A protein surface that combines an exposed strand edge, a helix and scattered charges asks several things of a binder at once. Backbone groups need hydrogen-bond partners, nonpolar side chains need neighbours of a suitable shape, and charges need compensation for any water they lose. This was the problem facing a 65-residue minibinder against a Regulator of ribonuclease activity B domain-containing protein from Bacillota. All structures and outcomes described here were computed predictions, and none was checked by experiment.

Target sequence: MRPETEAERAARHAATIQAFRALVDPAHPPREPFVLEQHFYAAEGGDVDGLAAALEERGFKVESLVYDPDNADRAWRLVAVRLELLEERRLLAVSDELDALARRFDAMYDGWLTHVPD

Starting binder sequence: NEEEEEEANAMIVRVPNDADGWVEVYRRNEEELLELLEKLAEYAEEAELEEPDEDGWYTLRIRLR

Predicted complex (target, then binder):
């Protein structure tokens, strides 16, 4: 898969920055890590087993790997979890790493999800 | 009970890899999503509050500047 362009990286970063600013008071940044779900999809030919193994090497737990034969372009959905500090610079670095990792396995990084306790 | 109280208070934030920059916030309480929208309104270009899904989750879709 081709490398990410600068414009694509900027859009991906913007989404994370906007969400971070909505969730985090800069005067009282969270000190405890959150469980972040990282989401990926792949077409029928994507190397989802390789991606899963590479994520586990990096300390993620693969929570699910689901196959939908009726959607060839997004036949696979992979969700992996890891504790992350909610720190803007760290989240952007992880996002860059995961986008690049997914592309090496012919998969697409599809952002993240977290549960925020009251 | 603890599980029901935890779900009732839970907030889920989904940040897809989306070129349009939409962020999704899920809660079981519509009023709390409306409060969040009020807090973010001056930073938002677009916002949409959806009817709850089959499991009772309301969704706020918001595109921040």
């Amino acid at each position: 898969m081709r490398p990410e362009t600068e414009a694509e990286r900027a859009a991906r970063h913007a989404a994370t920055i906007q969400a971070f600013r909505a969730l985090v008071d800069p005067a009282h940044p969270p000190r405890e890590p959150f469980v972040l779900e990282q989401h990926f999809y792949a077409a029928e030919g994507g190397d989802v087993d390789g991606l899963a193994a590479a994520l586990e090497e990096r300390g993620f737990k693969v929570e699910s790997l689901v196959y939908d034969p009726d959607n060839a372009d997004r036949a696979w959905r992979l969700v992996a979890v890891r504790l992350e500090l909610l720190e803007e610079r760290r989240l952007l670095a992880v996002s860059d790493e995961l986008d690049a990792l997914a592309r090496r396995f012919d998969a697409m990084y599809d952002g993240w999800l977290t549960h925020v306790p009251d | 009970n603890e599980e029901e109280e935890e779900e009732a208070n839970a907030m889920i934030v989904r940040v897809p890899n989306d070129a349009d920059g939409w962020v999704e916030v899920y809660r079981r309480n519509e009023e709390e999503l409306l409060e969040l929208l009020e807090k973010l309104a001056e930073y938002a270009e677009e916002a949409e509050l959806e009817e709850p899904d089959e499991d009772g989750w309301y969704t706020l879709r918001i595109r921040l500047r």

In the starting model, the binder's first strand ran alongside a target strand, with binder Met11, Val13 and Val15 pairing backbone to backbone with target Val116, Thr114 and Trp112. Binder Val23, Leu40 and Leu64 rested against the neighbouring target helix. Each mutant was made from the best design so far and compared with it.

Arg14Ser versus the starting design gave a large predicted advantage to the start. From the binder's first strand, Arg14 had formed a salt bridge with target Asp110, hydrogen-bonded to the backbone of target Asp110 and Trp112, and lain against target His39 and Leu113. With serine, no reliable bound arrangement emerged. Arginine's reach and charge were probably worth more than any repulsion from nearby target Arg77.

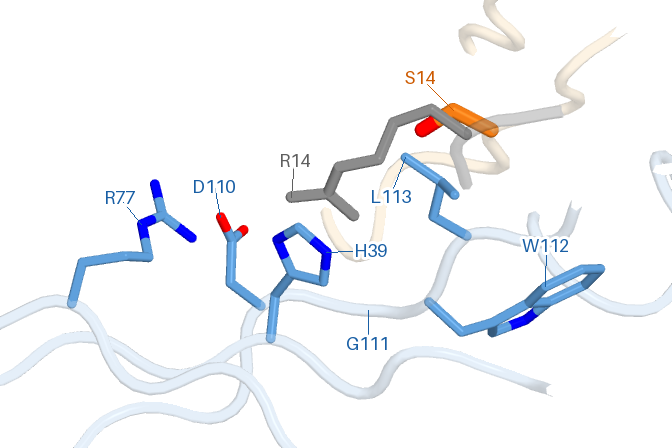
Arg14Ser overlaid on the earlier design's pose, with the old side chain in gray, the new one in orange, and target residues including His39, Arg77, Asp110 and Leu113 in blue. Throughout, dashed lines are the polar contacts of just the one model drawn; the discussion ignores those that don't recur across predictions.

According to the structural model, Val15Leu greatly decreased binding. The binder's valine had fitted against target Ala15, Ala19 and Trp112, where helix meets strand, and the mutant could not be placed with confidence. Leucine is also nonpolar, but it is longer and less inclined to form strands, so shape may have been the difficulty.

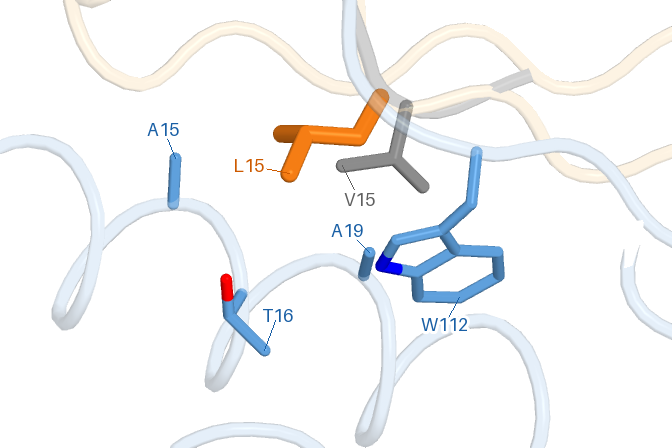
Val15Leu with target Ala15, Thr16, Ala19 and Trp112.

The Asn17Thr+Leu64Ser mutant was predicted to bind more weakly than the start. In a binder loop, Thr17 preserved asparagine's hydrogen bond to the target Tyr109 backbone. On the fourth strand, Ser64 still touched target Gln18 but lost a backbone hydrogen bond to it. Some new packing appeared along the target helix, while binder Arg14 lost its hydrogen bonds to the target backbone. Either replacement could have been responsible.

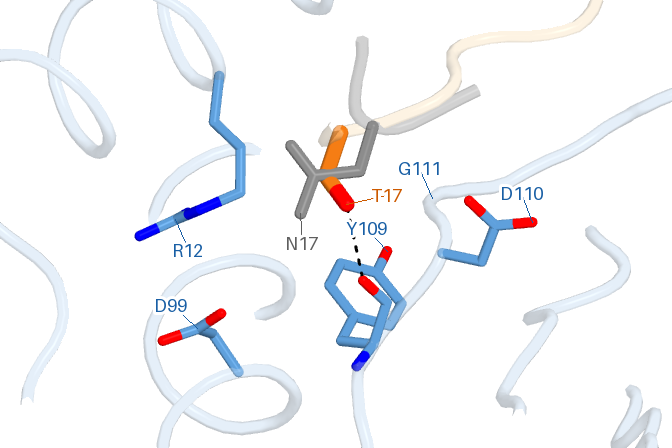
Asn17Thr with target Arg12, Asp99, Tyr109, Asp110 and Gly111.

With Leu64Phe, predicted affinity was raised relative to the start. Phenylalanine kept leucine's packing and backbone hydrogen bond with target Gln18 and also reached target Ala22, a helical turn away. A broad ring can cover the flat surface around an alanine, which plausibly explained the gain. This mutant became the best design so far.

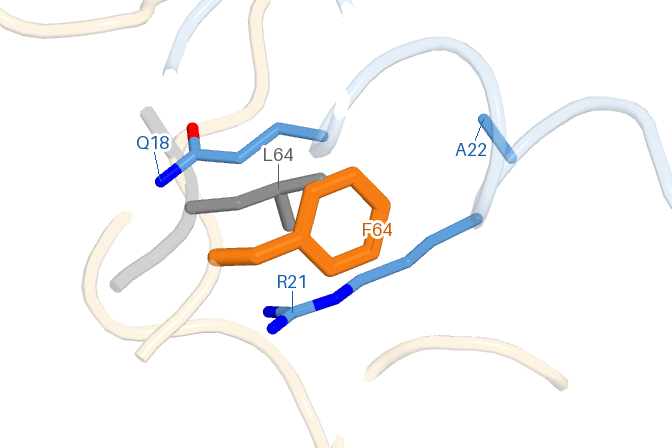
Leu64Phe with target Gln18, Arg21 and Ala22.

Modelled binding was essentially unaffected by Glu32Lys. In the best design so far, this glutamate on the binder's second helix had no persistent target contact, whereas lysine formed a salt bridge with target Asp118. Ion pairs at a protein surface compete with water and often yield little, as may have happened here. The replacement was not carried into the next mutant.

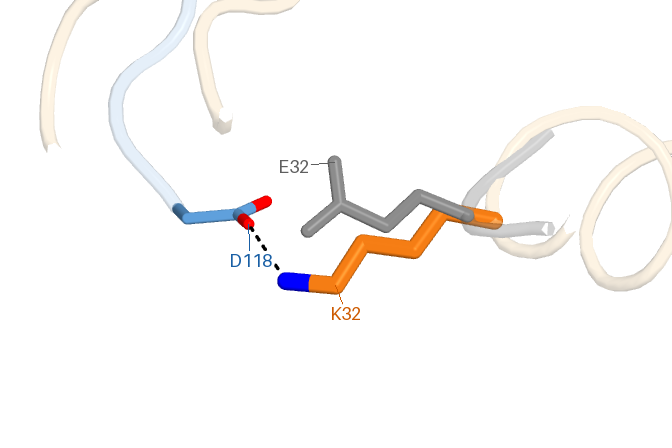
Glu32Lys with target Asp118.

In simulations of the complex, Val13Glu+Asp18Arg was predicted to bind far less favorably than the best design so far. Binder Val13 had nestled against target Leu23, while Asp18, in a binder loop, only grazed target Ala11. The mutant had no dependable position on the target. Putting a charge against leucine seemed the likelier cause, although the loop's charge reversal could have contributed.

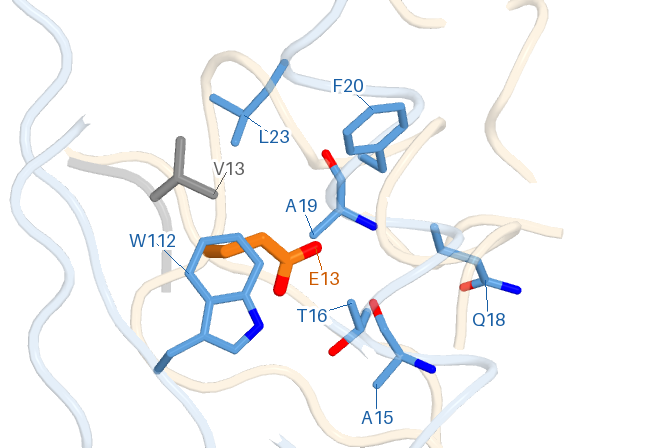
Val13Glu overlaid on the earlier design's pose, with target residues including Ala19, Phe20, Leu23 and Trp112.

Setting Val15Asp+Arg65Asn against the best design so far put the mutant at a large predicted disadvantage. Its placement was uncertain, leaving only the old contacts as a guide. Arg65, at the binder's end, had made no lasting contact, so suspicion fell on Asp15. A carboxylate would be costly to strip of water among target Ala15, Ala19 and Trp112.

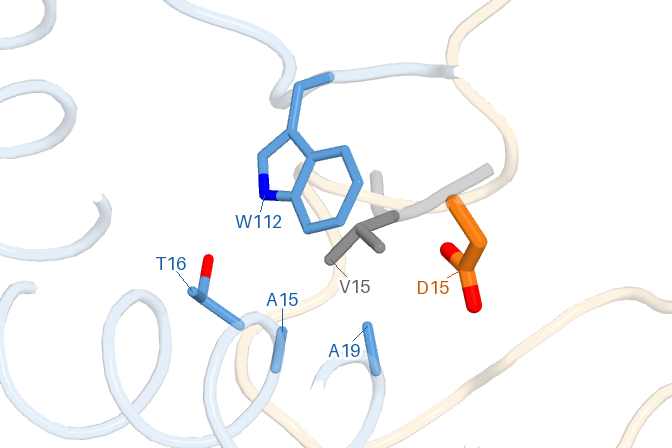
Val15Asp overlaid on the earlier design's pose, with target Ala15, Thr16, Ala19 and Trp112.

The model indicated that Gly21Ala+Arg27Phe sharply decreased binding. On the binder's second strand, Arg27 had formed a salt bridge with target Asp118, and phenylalanine found no stable partner. Binder position 21 brushed the target helix before and after, but alanine may have strained a loop suited to flexible glycine. New contacts between binder Lys39 and target Ala22 did not make up the loss, which could not be assigned to either replacement alone.

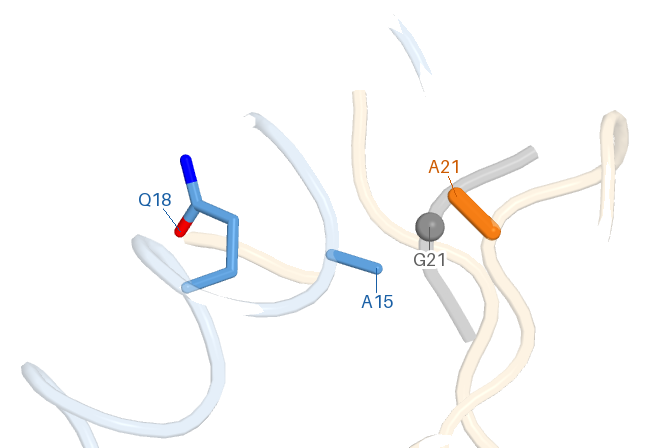
Gly21Ala with target Ala15 and Gln18.

Asn17Ile+Arg63Tyr was computed to bind much more weakly than the best design so far. Binder Ile17 added packing against target Tyr109 and Gly111 and a backbone hydrogen bond to target Asp110, but lacked asparagine's bond to the Tyr109 backbone. Binder Asp18 also came close to the similarly charged Asp110. Since binder position 63 stayed clear of the target, poorer polar matching around the loop was a plausible cause.

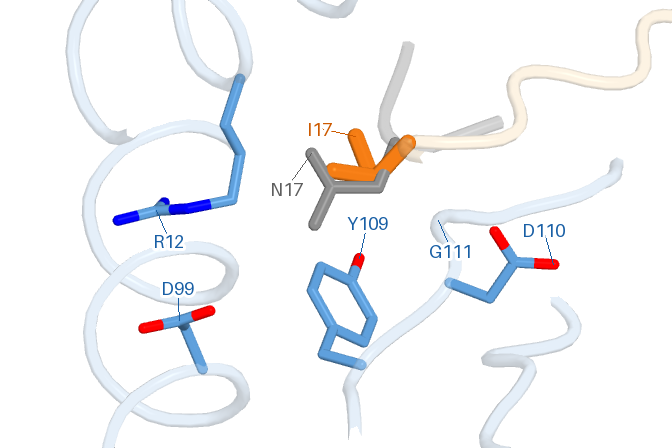
Asn17Ile with target Arg12, Asp99, Tyr109, Asp110 and Gly111.

With Val13Gln, expected affinity was greatly lowered. Valine had packed against target Leu23 from the middle of the binder's paired strand, and glutamine gave no trustworthy complex. Because glutamine is neutral, this suggested that a long polar side chain suited the position poorly even without glutamate's charge.

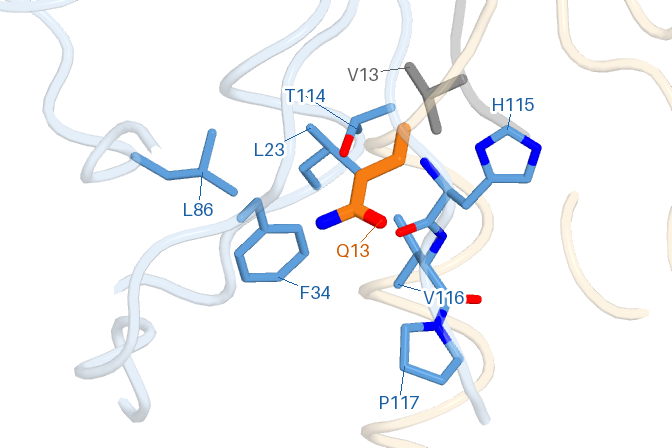
Val13Gln overlaid on the earlier design's pose, with target residues including Leu23, Phe34, Thr114 and Val116.

Predicted binding was severely diminished by Asn17Asp+Trp22Gln. Binder Asn17 had sat against target Arg12 and Asp110, and the model could not settle where the mutant belonged. Aspartate cannot donate a side-chain hydrogen bond to the target Tyr109 backbone and might repel Asp110. Binder Trp22 had no regular target contact, but it may have supported its own loop, so the cause remained open.

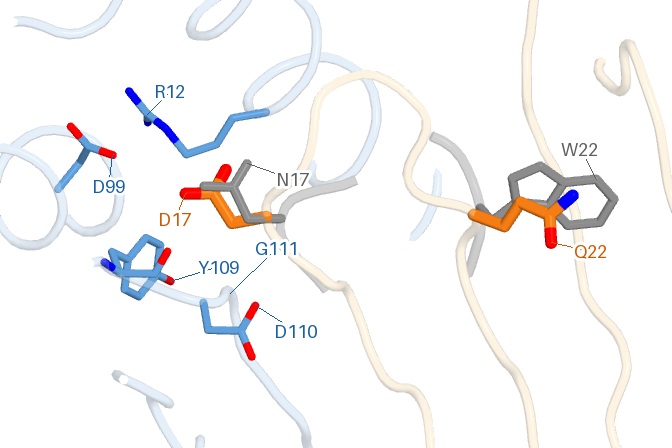
Asn17Asp+Trp22Gln with target Arg12, Asp99, Tyr109, Asp110 and Gly111.

In the simulated complex, Ala10Thr+Val13Leu was predicted to bind more favorably than the best design so far. Both replacements lay on the binder's first strand. Where Ala10 had only skimmed target Val116, Thr10 rested against target His115. Leu13 kept the backbone pairing with target Thr114 and the contact with target Leu23, and extended to target Trp112, although binder Val15 lost touch with target Ala19. Threonine's preference for strands and leucine's longer nonpolar reach could each have helped. Both were carried forward alongside Phe64.

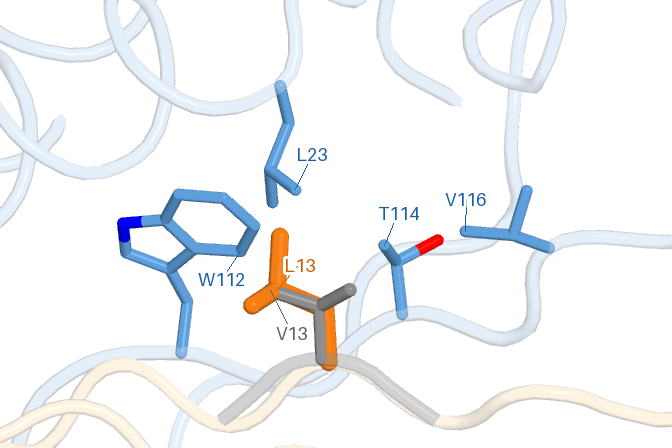
Val13Leu with target Leu23, Trp112, Thr114 and Val116.

Glu6Tyr+Glu32Lys versus this updated design gave the predicted advantage to the mutant. On the binder's first helix, Tyr6 lightly touched target His115, where glutamate had made no consistent contact. Binder Glu32 had been near target Asp118 in the updated design, so lysine exchanged a likely repulsion for a salt bridge. The earlier tie for Glu32Lys hinted that tyrosine mattered, but the background had changed since then. Both replacements joined the best design so far.

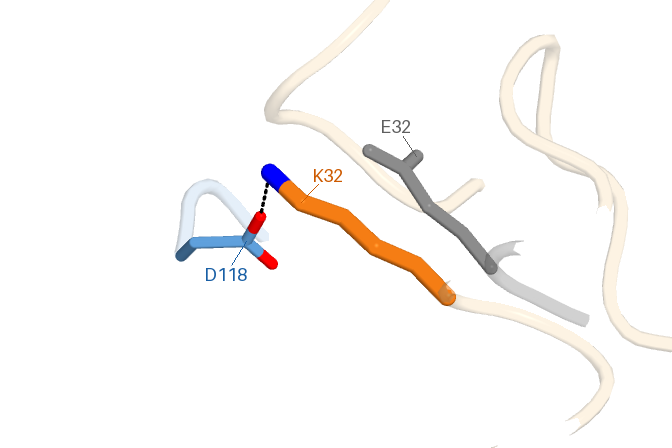
Glu32Lys with target Asp118.

According to the model, Pro16Leu+Leu40Phe decreased binding. Direct contacts changed little: binder loop position 16 still grazed target Ala15, Asp110 and Gly111, and position 40 on the second helix still met target Ala22. Nearby, however, binder Asn17 lost its backbone hydrogen bonding with target Asp110, and binder Leu36 parted from target Leu23. Proline may have steadied the loop, and the bulkier phenylalanine may have displaced the helix.

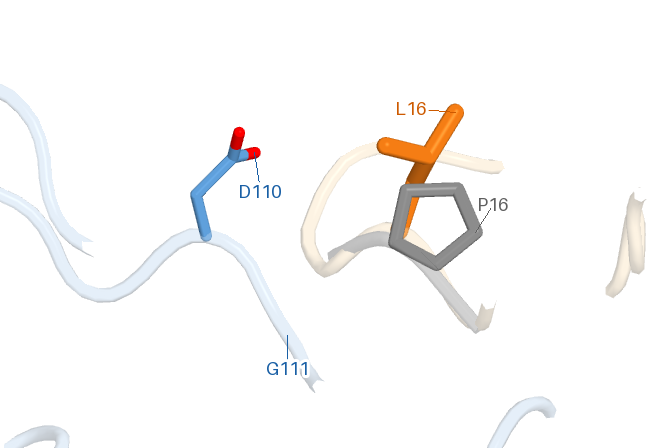
Pro16Leu with target Asp110 and Gly111.

The Asn9His+Tyr43Asn mutant was predicted to bind about as strongly as the best design so far. On the binder's first helix, His9 reproduced asparagine's packing and backbone pairing with target Asp118, while position 43 on the second helix engaged the target in neither form. A bond made through the backbone can survive a change of side chain, which probably explained the tolerance. Neither replacement was kept.

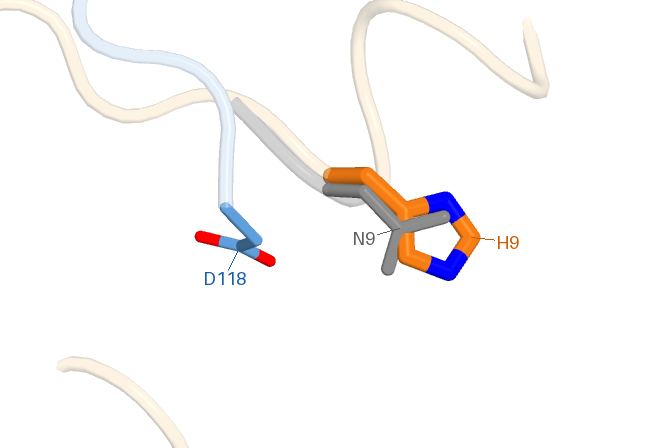
Asn9His with target Asp118.

With Asn9His+Leu40Phe, computed affinity was lowered. Binder His9 again held target Asp118, and Phe40 again touched target Ala22. Yet the binder lost the Lys32 salt bridge, the Leu36 contact with target Leu23, and the Phe64 contact with target Ala22. Since His9 had been tolerated in another pairing and both Phe40 mutants lost the Leu36 contact, crowding by the ring was the likelier explanation.

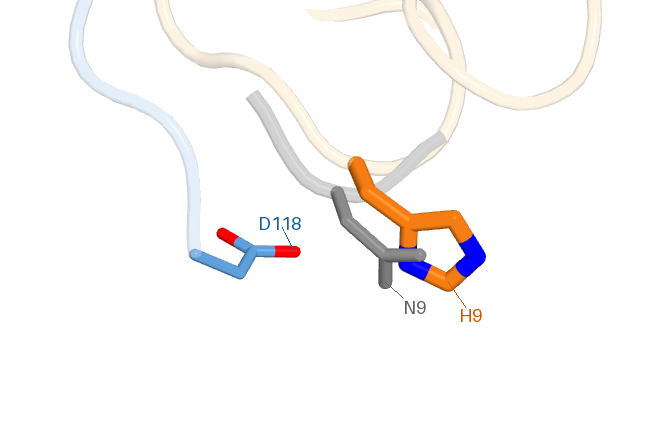
Asn9His with target Asp118.

Modelled binding was diminished by Tyr6Asp. The binder's light touch on target His115 disappeared, though so small a contact hardly explained the result alone. Aspartate is also a poor helix former, and it added negative charge to a stretch already rich in glutamate. Tyr6 stayed.

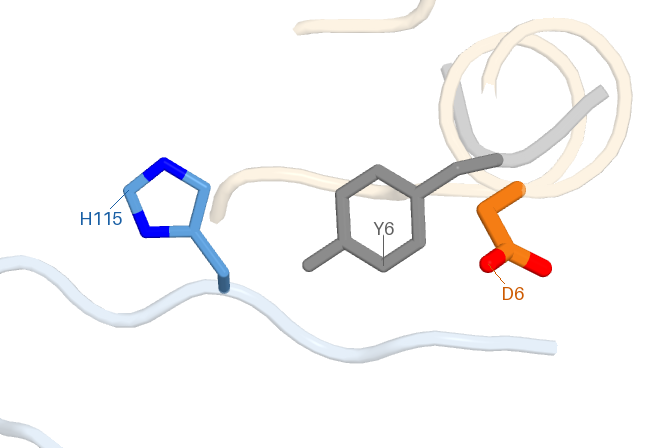
Tyr6Asp with target His115.

In simulations, Arg14Val+Val15Ile was predicted to bind less favorably than the best design so far. Binder Val14 retained only the packing against target Leu113, giving up arginine's salt bridge, its hydrogen bonds and its contact with target His39. Binder Ile15 stayed paired with target Trp112 but no longer met target Ala15 or Ala19, while binder Asn17 gained hydrogen bonds to target Arg12 and Asp99. The setback was smaller than with Arg14Ser or Val15Leu, perhaps because valine and isoleucine both favor strands, or because the improved background was more forgiving.

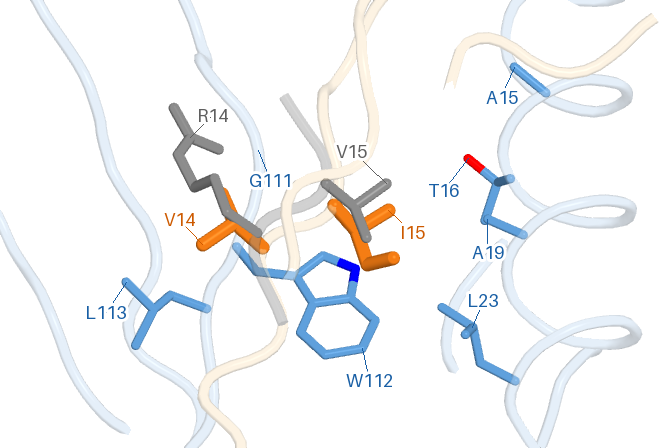
Arg14Val+Val15Ile with target residues including Ala15, Ala19, Trp112 and Leu113.

The best design overall carried Glu6Tyr+Ala10Thr+Val13Leu+Glu32Lys+Leu64Phe. It was predicted to bind far better than the start, and its interface was modelled with confidence.

Final binder sequence: NEEEEYEANTMILRVPNDADGWVEVYRRNEEKLLELLEKLAEYAEEAELEEPDEDGWYTLRIRFR

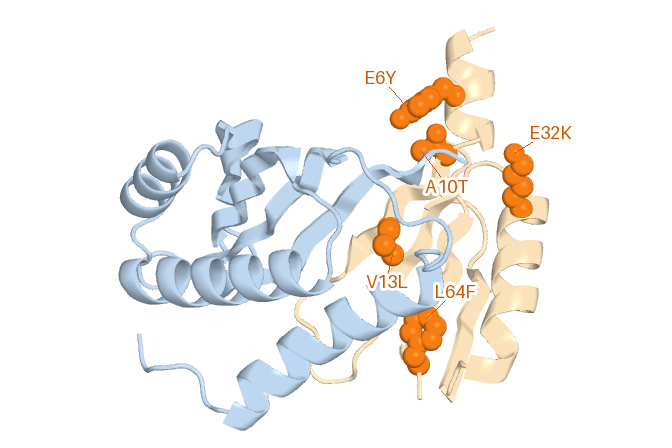
The whole final complex, with the target in pale blue, the binder in pale orange, and side chains that differ from the start as orange spheres.

The predictions favored a binder whose first strand paired with the target's strand edge through positions 11, 13 and 15. Along that strand, they preferred a nonpolar residue such as leucine at 13, facing target Leu23 and Trp112, arginine at 14, reaching target Asp110, and compact valine at 15, beside the target's helical alanines. In the following loop, asparagine at 17 fared best, although its alternatives were only tried alongside other replacements.

Against the target helix, the predictions favored an aromatic ring at binder position 64, the only gain traced to a single replacement, but leucine at 40. At the margins, the preferred design placed binder Tyr6 and Thr10 near target His115 and offered the positive charges of Arg27 and Lys32 to target Asp118. The predictions argued against long polar or acidic side chains at binder position 13, short ones at 14, larger or charged ones at 15, aspartate at 6 and, with less certainty, extra bulk at 40.